The binder covers a surface of the DsrE family protein from Desulfurella that spans one face of a helix, neighboring strands and a few loops. Its own first two helices supply the contacts.

Target: MSKAKVVIILVNQNVDVVKTGILFGSNASKYNWFDDVKFFLMGESENTILGNDELINTLKELEAIACKFVAKEKGIDQIYKEKGFKLEYIGEPLSNLINNGYVPMVF

Starting minibinder: GELKKLAKELYEEMFKGLYLAAAKAMRKYMKYYQEGNLEGAQELMAAWNQFTMRLAQIFEQLAELQKNGLDEEALEEIRQQFEESLREFEEFLQ

Predicted complex (target, then binder):
């Protein structure tokens, strides 16, 4: 029986909740708990991680995608581009994952 | 000293508790999903979101206390809020 597929959605303004989501998803990927693990940032989390280069680098290694709409609305989209962090309009990609059976978990 | 050690231990307990709660929530969510019980999955997600919102507030309270001066009674209050929130969520998972 195939294992589930998960999308971790980081939204929280609190860095410790966001860190927990990153650790959970990272361990899930590292130890093959699921068939796939994807990471999105959407909301206040997009400000939260900017104060922490270690989190940024970890999320880049996990190929996380931040929401371009939110980043533009907050005026931080150029910072994301300068850091080489993936920035996309995520509504359709996220919807596609869910429609393909990815289980979302929000942090 | 001793208050700083207690604050660090409380922080680590809160982080571990949230992490383990996430694992339990995911297992339960997967069961609902596999069973086709979308209503159960939605209720679980709502409870999870309320729990993480509460935990975020408690983490902020701990951070504020660390900035403004540690107090044993305030640390114990934060611990009680955390334990109550975690217990409530785990009872929901039952």
């Amino acid at each position: 029986m195939s294992k589930a597929k998960v999308v971790i959605i980081l939204v929280n303004q609190n860095v410790d909740v966001v860190k927990t989501g990153i650790l959970f998803g990272s361990n899930a990927s590292k130890y093959n708990w699921f068939d796939d693990v994807k990471f999105f940032l959407m909301g206040e989390s997009e400000n939260t991680i900017l104060g922490n280069d270690e989190l940024i680098n970890t999320l880049k290694e996990l190929e996380a995608i931040a929401c371009k709409f939110v980043a533009k609305e907050k005026g931080i989209d150029q910072i994301y581009k300068e850091k080489g962090f993936k920035l996309e309009y995520i509504g359709e990609p996220l919807s596609n994952l869910i429609n393909n059976g990815y289980v979302p978990m929000v942090f | 000293g001793e208050l700083k050690k207690l604050a660090k231990e409380l922080y680590e307990e809160m982080f571990k508790g949230l992490y383990l709660a996430a694992a339990k929530a995911m297992r339960k969510y997967m069961k609902y999903y596999q069973e086709g019980n979308l209503e159960g999955a939605q209720e679980l997600m709502a409870a999870w979101n309320q729990f993480t919102m509460r935990l975020a507030q408690i983490f902020e309270q701990l951070a504020e206390l660390q900035k403004n001066g540690l107090d044993e009674e305030a640390l114990e209050e934060i611990r009680q809020q955390f334990e109550e929130s975690l217990r409530e969520f785990e009872e929901f998972l039952q």

Every structure and binding call here comes from prediction rather than measurement. Swapped residues always belong to the binder, and the residues they touch belong to the target.

## Mutant 1

We begin with Y11->L + Y19->M + A23->M + T52->D. Y11 hydrogen-bonds to D16, while Y19 lies against T20, L23 and F24 and hydrogen-bonds to N27. A23 and T52 only graze the target. The predicted outcome is a large loss of binding. No reliable pose emerges. Leucine cannot hydrogen-bond to D16, and aspartate brings charge near the target's V17; either may hurt.

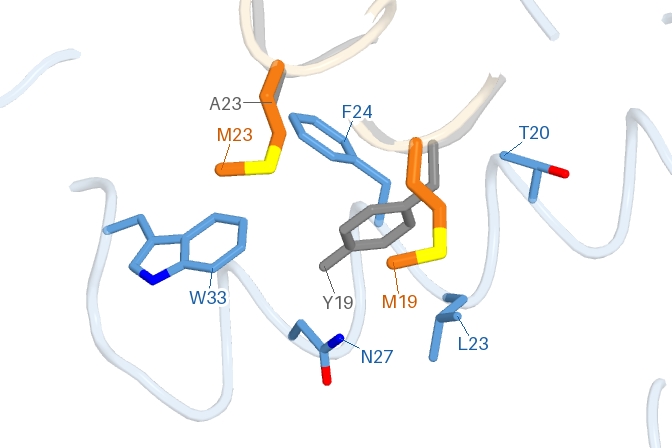
Y19->M and A23->M, laid onto the earlier pose near target L23, F24 and N27, with old side chains gray, new ones orange and target residues blue. Dashes in these pictures mark polar contacts in a single prediction; the text goes by what most predictions agree on, which may be fewer bonds.

## Mutant 2

Next is A23->G + M26->V + W48->H. A23 brushes F24, M26 sits among V6, F24, F34, V103 and M105, and W48 covers M105 and F107 while hydrogen-bonding to the V106 backbone. The computed verdict is improved binding, making this the running best. V26 keeps all those partners, and H48 keeps the packing without the bond. Smaller side chains may let the helices settle more comfortably.

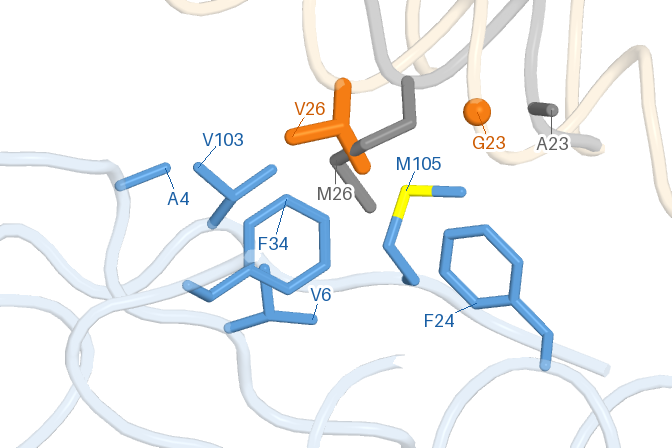
M26->V and A23->G beside target V6, F24, F34, V103 and M105.

## Mutant 3

Consider Y11->H + Y19->M + Y33->R. Y11 bonds to D16, Y19 contacts L23, F24, W33 and N27, and Y33 skims G101. The swaps are predicted to stabilize the complex, and all carry forward. H11 retains the D16 bond, M19 suits the nonpolar L23 and F24, and R33 bonds to the G101 backbone. Methionine at 19 is evidently tolerated here, though no swap earns sole credit.

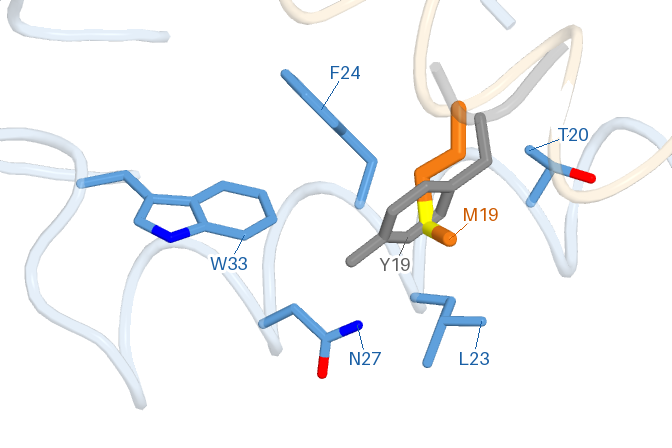
Y19->M near target L23, F24, N27 and W33.

## Mutant 4

In M19->Y + T52->Y + F59->Y + E60->T, the outgoing M19 touches L23 and F24, T52 touches F107, F59 covers D16 and V17, and E60 hydrogen-bonds to N14. The combination greatly weakens predicted binding, leaving no trustworthy pose. Tyrosine has served at 19 before, so crowding at 52 or changes at 59 and 60 seem likelier causes.

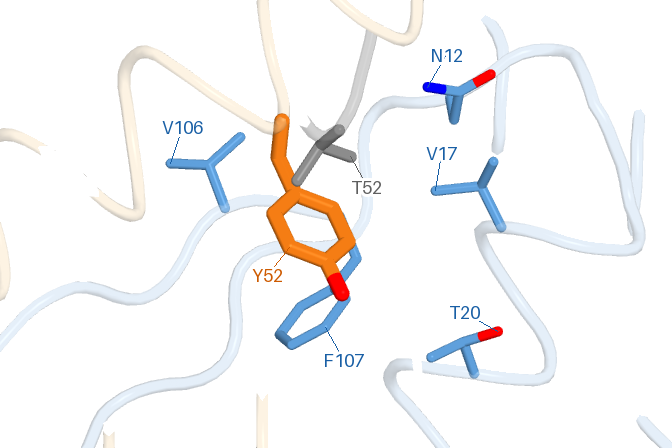
T52->Y near target N12, V17 and F107.

## Mutant 5

Now take A41->M + E43->G + T52->V. Only T52 has a steady partner, F107. Modelled binding is about as strong as in the running best, which stays. Valine, shaped much like threonine, keeps that contact, and the other two positions remain off the interface.

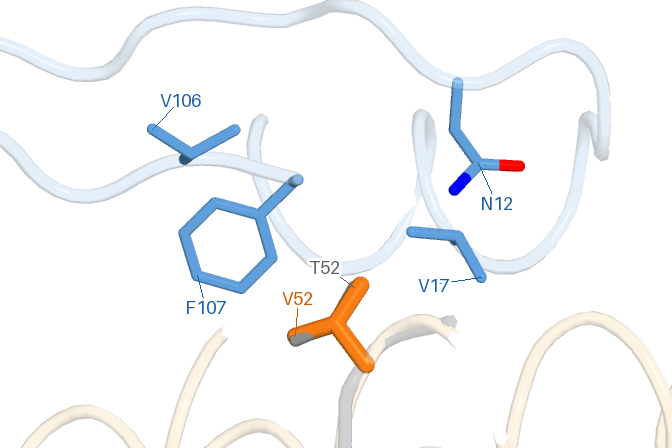
T52->V beside target V17 and F107.

## Mutant 6

Y29->F + R33->E + E60->I alters Y29, resting on V103, and the residues bonded to G101 and N14. The prediction is a probable large impairment. F29 touches V103 and P104, but both hydrogen bonds vanish. Plausibly this is because glutamate cannot donate to a backbone carbonyl and isoleucine offers asparagine no polar partner.

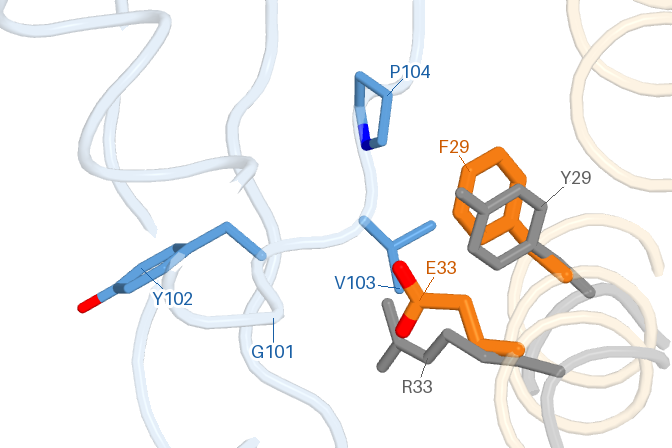
Y29->F and R33->E near target G101, V103 and P104.

## Mutant 7

With F15->Y + M30->Y + E60->Q, we replace F15 on D16, K19 and T20, M30 on A4 and V103, and E60 at N14. The computed outcome is a loss of binding. Both tyrosines keep the packing, and Y15 adds a bond to D16. However, Q60 hardly reaches N14 and the binder's R33 leaves G101, which may outweigh that addition.

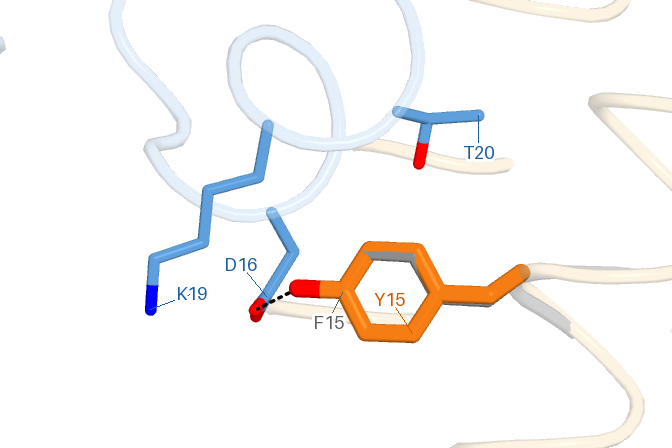
F15->Y beside target D16, K19 and T20.

## Mutant 8

L18->F + M19->A + V26->L + H48->T changes the center. L18 touches V17, T20 and F107; M19 touches L23 and F24; V26 sits in the V6 patch; H48 meets M105 and F107. The verdict is sharply reduced predicted binding, with no dependable pose. Enlarging two side chains while shrinking two probably spoils the fit.

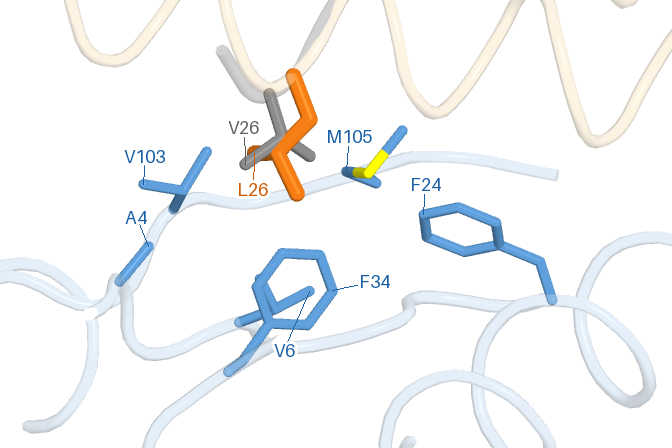
V26->L among target V6, F34, V103 and M105.

## Mutant 9

Next comes F15->E + M19->L + A56->K + F59->L. Both phenylalanines touch D16, M19 meets L23 and F24, and A56 rests on N14. The modelled complex is strongly destabilized. L19 keeps its partners and K56 shifts to N12. The likelier problems are E15, whose negative charge approaches D16, and L59, which scarcely reaches D16 and V17.

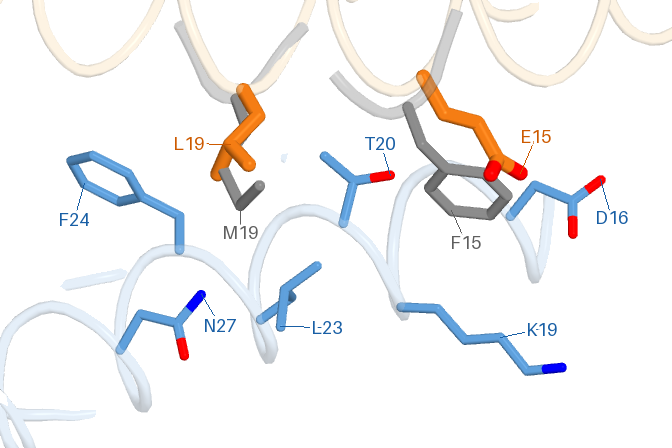
M19->L and F15->E near target D16, L23 and F24.

## Mutant 10

F15->Y + A56->L + F59->I revisits the residues on D16, K19 and T20, on N14, and on D16 and V17, respectively. It severely weakens predicted binding, and no convincing pose forms. Y15 has been accommodated before, so added bulk at 56 or the missing ring at 59 is more suspect.

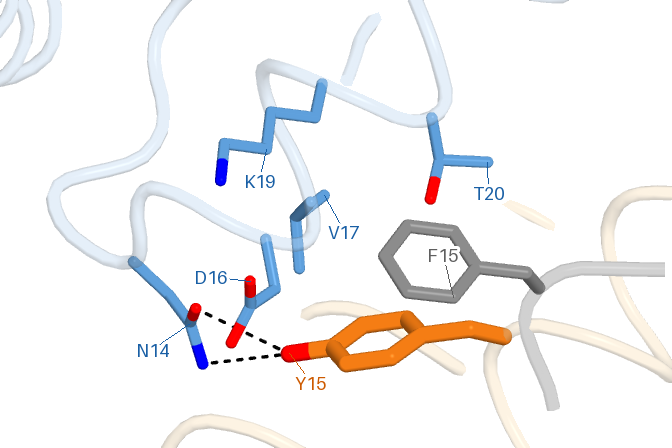
F15->Y near target D16, K19 and T20.

## Mutant 11

Consider L18->K + A22->V + V26->I + T52->W. L18, A22 and T52 all touch F107, while V26 occupies the V6 patch. Computed binding is far weaker than in the running best, without a credible pose. Charge and extra bulk around the target's nonpolar F107 probably prevent close approach.

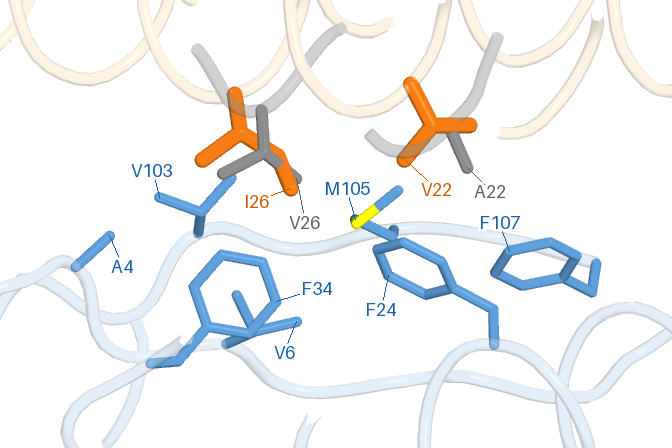
V26->I and A22->V near target V6, F24, M105 and F107.

## Mutant 12

In F15->V + M45->L + T52->V + L93->I, F15 starts on D16, K19 and T20, M45 on M105, and T52 on F107; L93 lacks steady contact. The prediction is a probable improvement, and this becomes the running best. V15 only brushes the target, V52 holds F107, and L45 and the binder's Y29 now reach P104. That nonpolar packing may help; T52->V brought no evident gain in mutant 5.

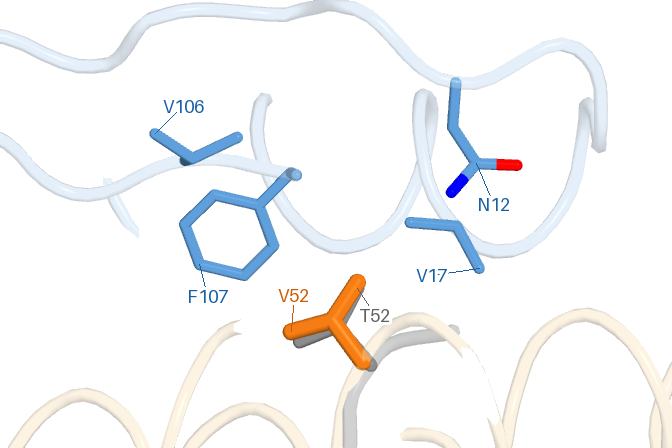
T52->V near target N12, V17 and F107.

## Mutant 13

Now take L18->I + Y29->F + F59->L + E60->D. L18 touches T20 and F107, Y29 touches V103 and P104, F59 covers D16 and V17, and E60 bonds to N14. The expected outcome is a loss of binding. I18 and D60 preserve their contacts, but F29 loses P104 and L59 again falls short, suggesting that thinner packing is responsible.

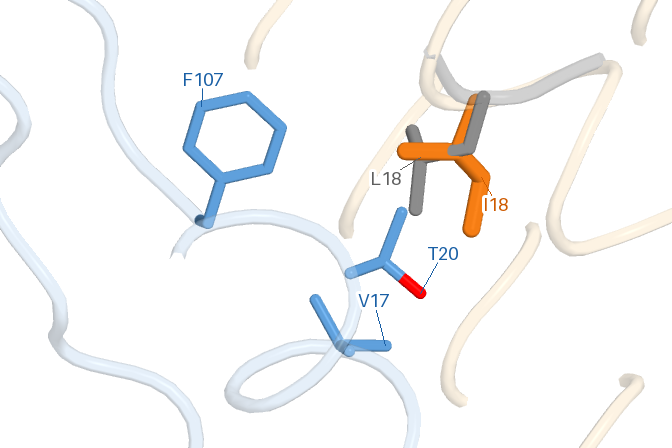
L18->I beside target V17, T20 and F107.

## Mutant 14

R33->Q + E35->K + Q66->R changes positions without steady contacts, R33 having left G101 in mutant 12. The computed verdict is essentially unchanged binding, so the running best stands. Q33 bonds to the G101 backbone, but this peripheral bond apparently adds little.

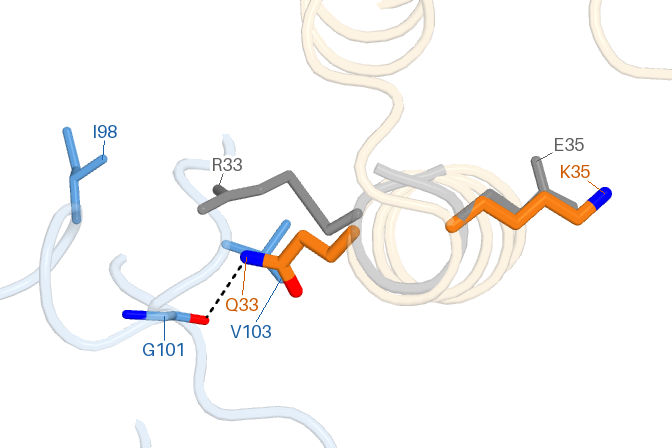
R33->Q and E35->K near target I98, G101 and V103.

## Mutant 15

For A22->M + G23->W + L45->V, A22 starts against F24 and F107, G23 grazes F24, and L45 touches P104. The swaps greatly destabilize the predicted complex. M22 keeps its partners and W23 reaches the target's W33, but V45 loses contact and the binder's L18, A25 and V26 each lose a partner. The added bulk may wedge the helix away.

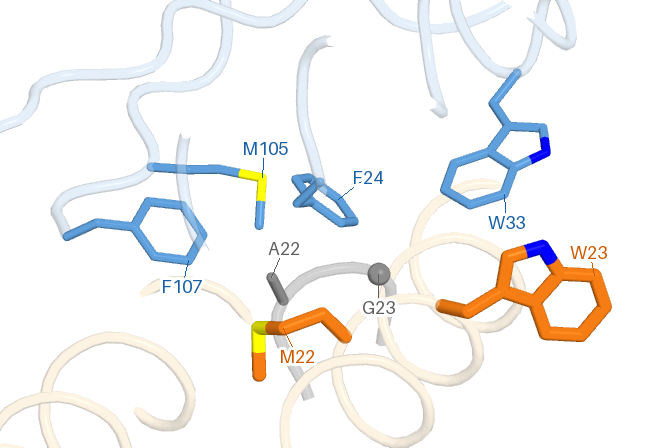
A22->M and G23->W near target F24, W33 and F107.

## Mutant 16

Y29->F + A56->Q + F59->Y replaces Y29 on V103 and P104, A56 on N14, and F59 on D16 and V17. It weakens predicted binding. Q56 bonds to N12 and Y59 to T20, while F29 loses P104. The contacts do not readily explain the decline.

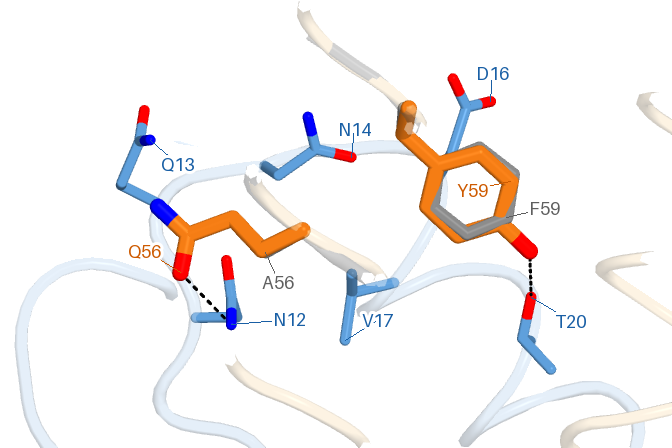
F59->Y and A56->Q near target N12, N14, D16, V17 and T20.

## What the target wants

The best design is mutant 12, which builds on mutants 2 and 3 and is predicted to bind far better than the start.

Final sequence: GELKKLAKELHEEMVKGLMLAAGKAVRKYMKYRQEGNLEGAQELLAAHNQFVMRLAQIFEQLAELQKNGLDEEALEEIRQQFEESLREFEEFIQ

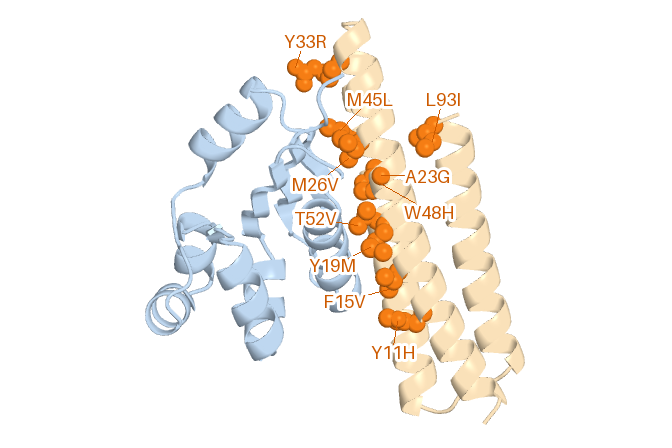
The final complex, target pale blue and binder pale orange, with side chains that differ from the start as orange spheres.

The predictions favor a close-fitting nonpolar center: binder L18, A22 and V52 around target F107, M19 on L23 and F24, and V26 among V6, F34, V103 and M105. Binder A25, Y29, M30, L45 and H48 extend the cover along target V103 to M105. At the other end, they favor a hydrogen-bond donor at 11 for target D16, phenylalanine at 59 over D16 and V17, and a small residue at 56 and glutamate at 60 for N14.

They disfavor bulk at binder positions 22, 23, 52 and 56, charge near target F107, an acid beside target D16, and replacing binder Y29, F59 or E60. Because the swaps come in groups, these preferences are inferences, and extra hydrogen bonds do not guarantee better predicted binding.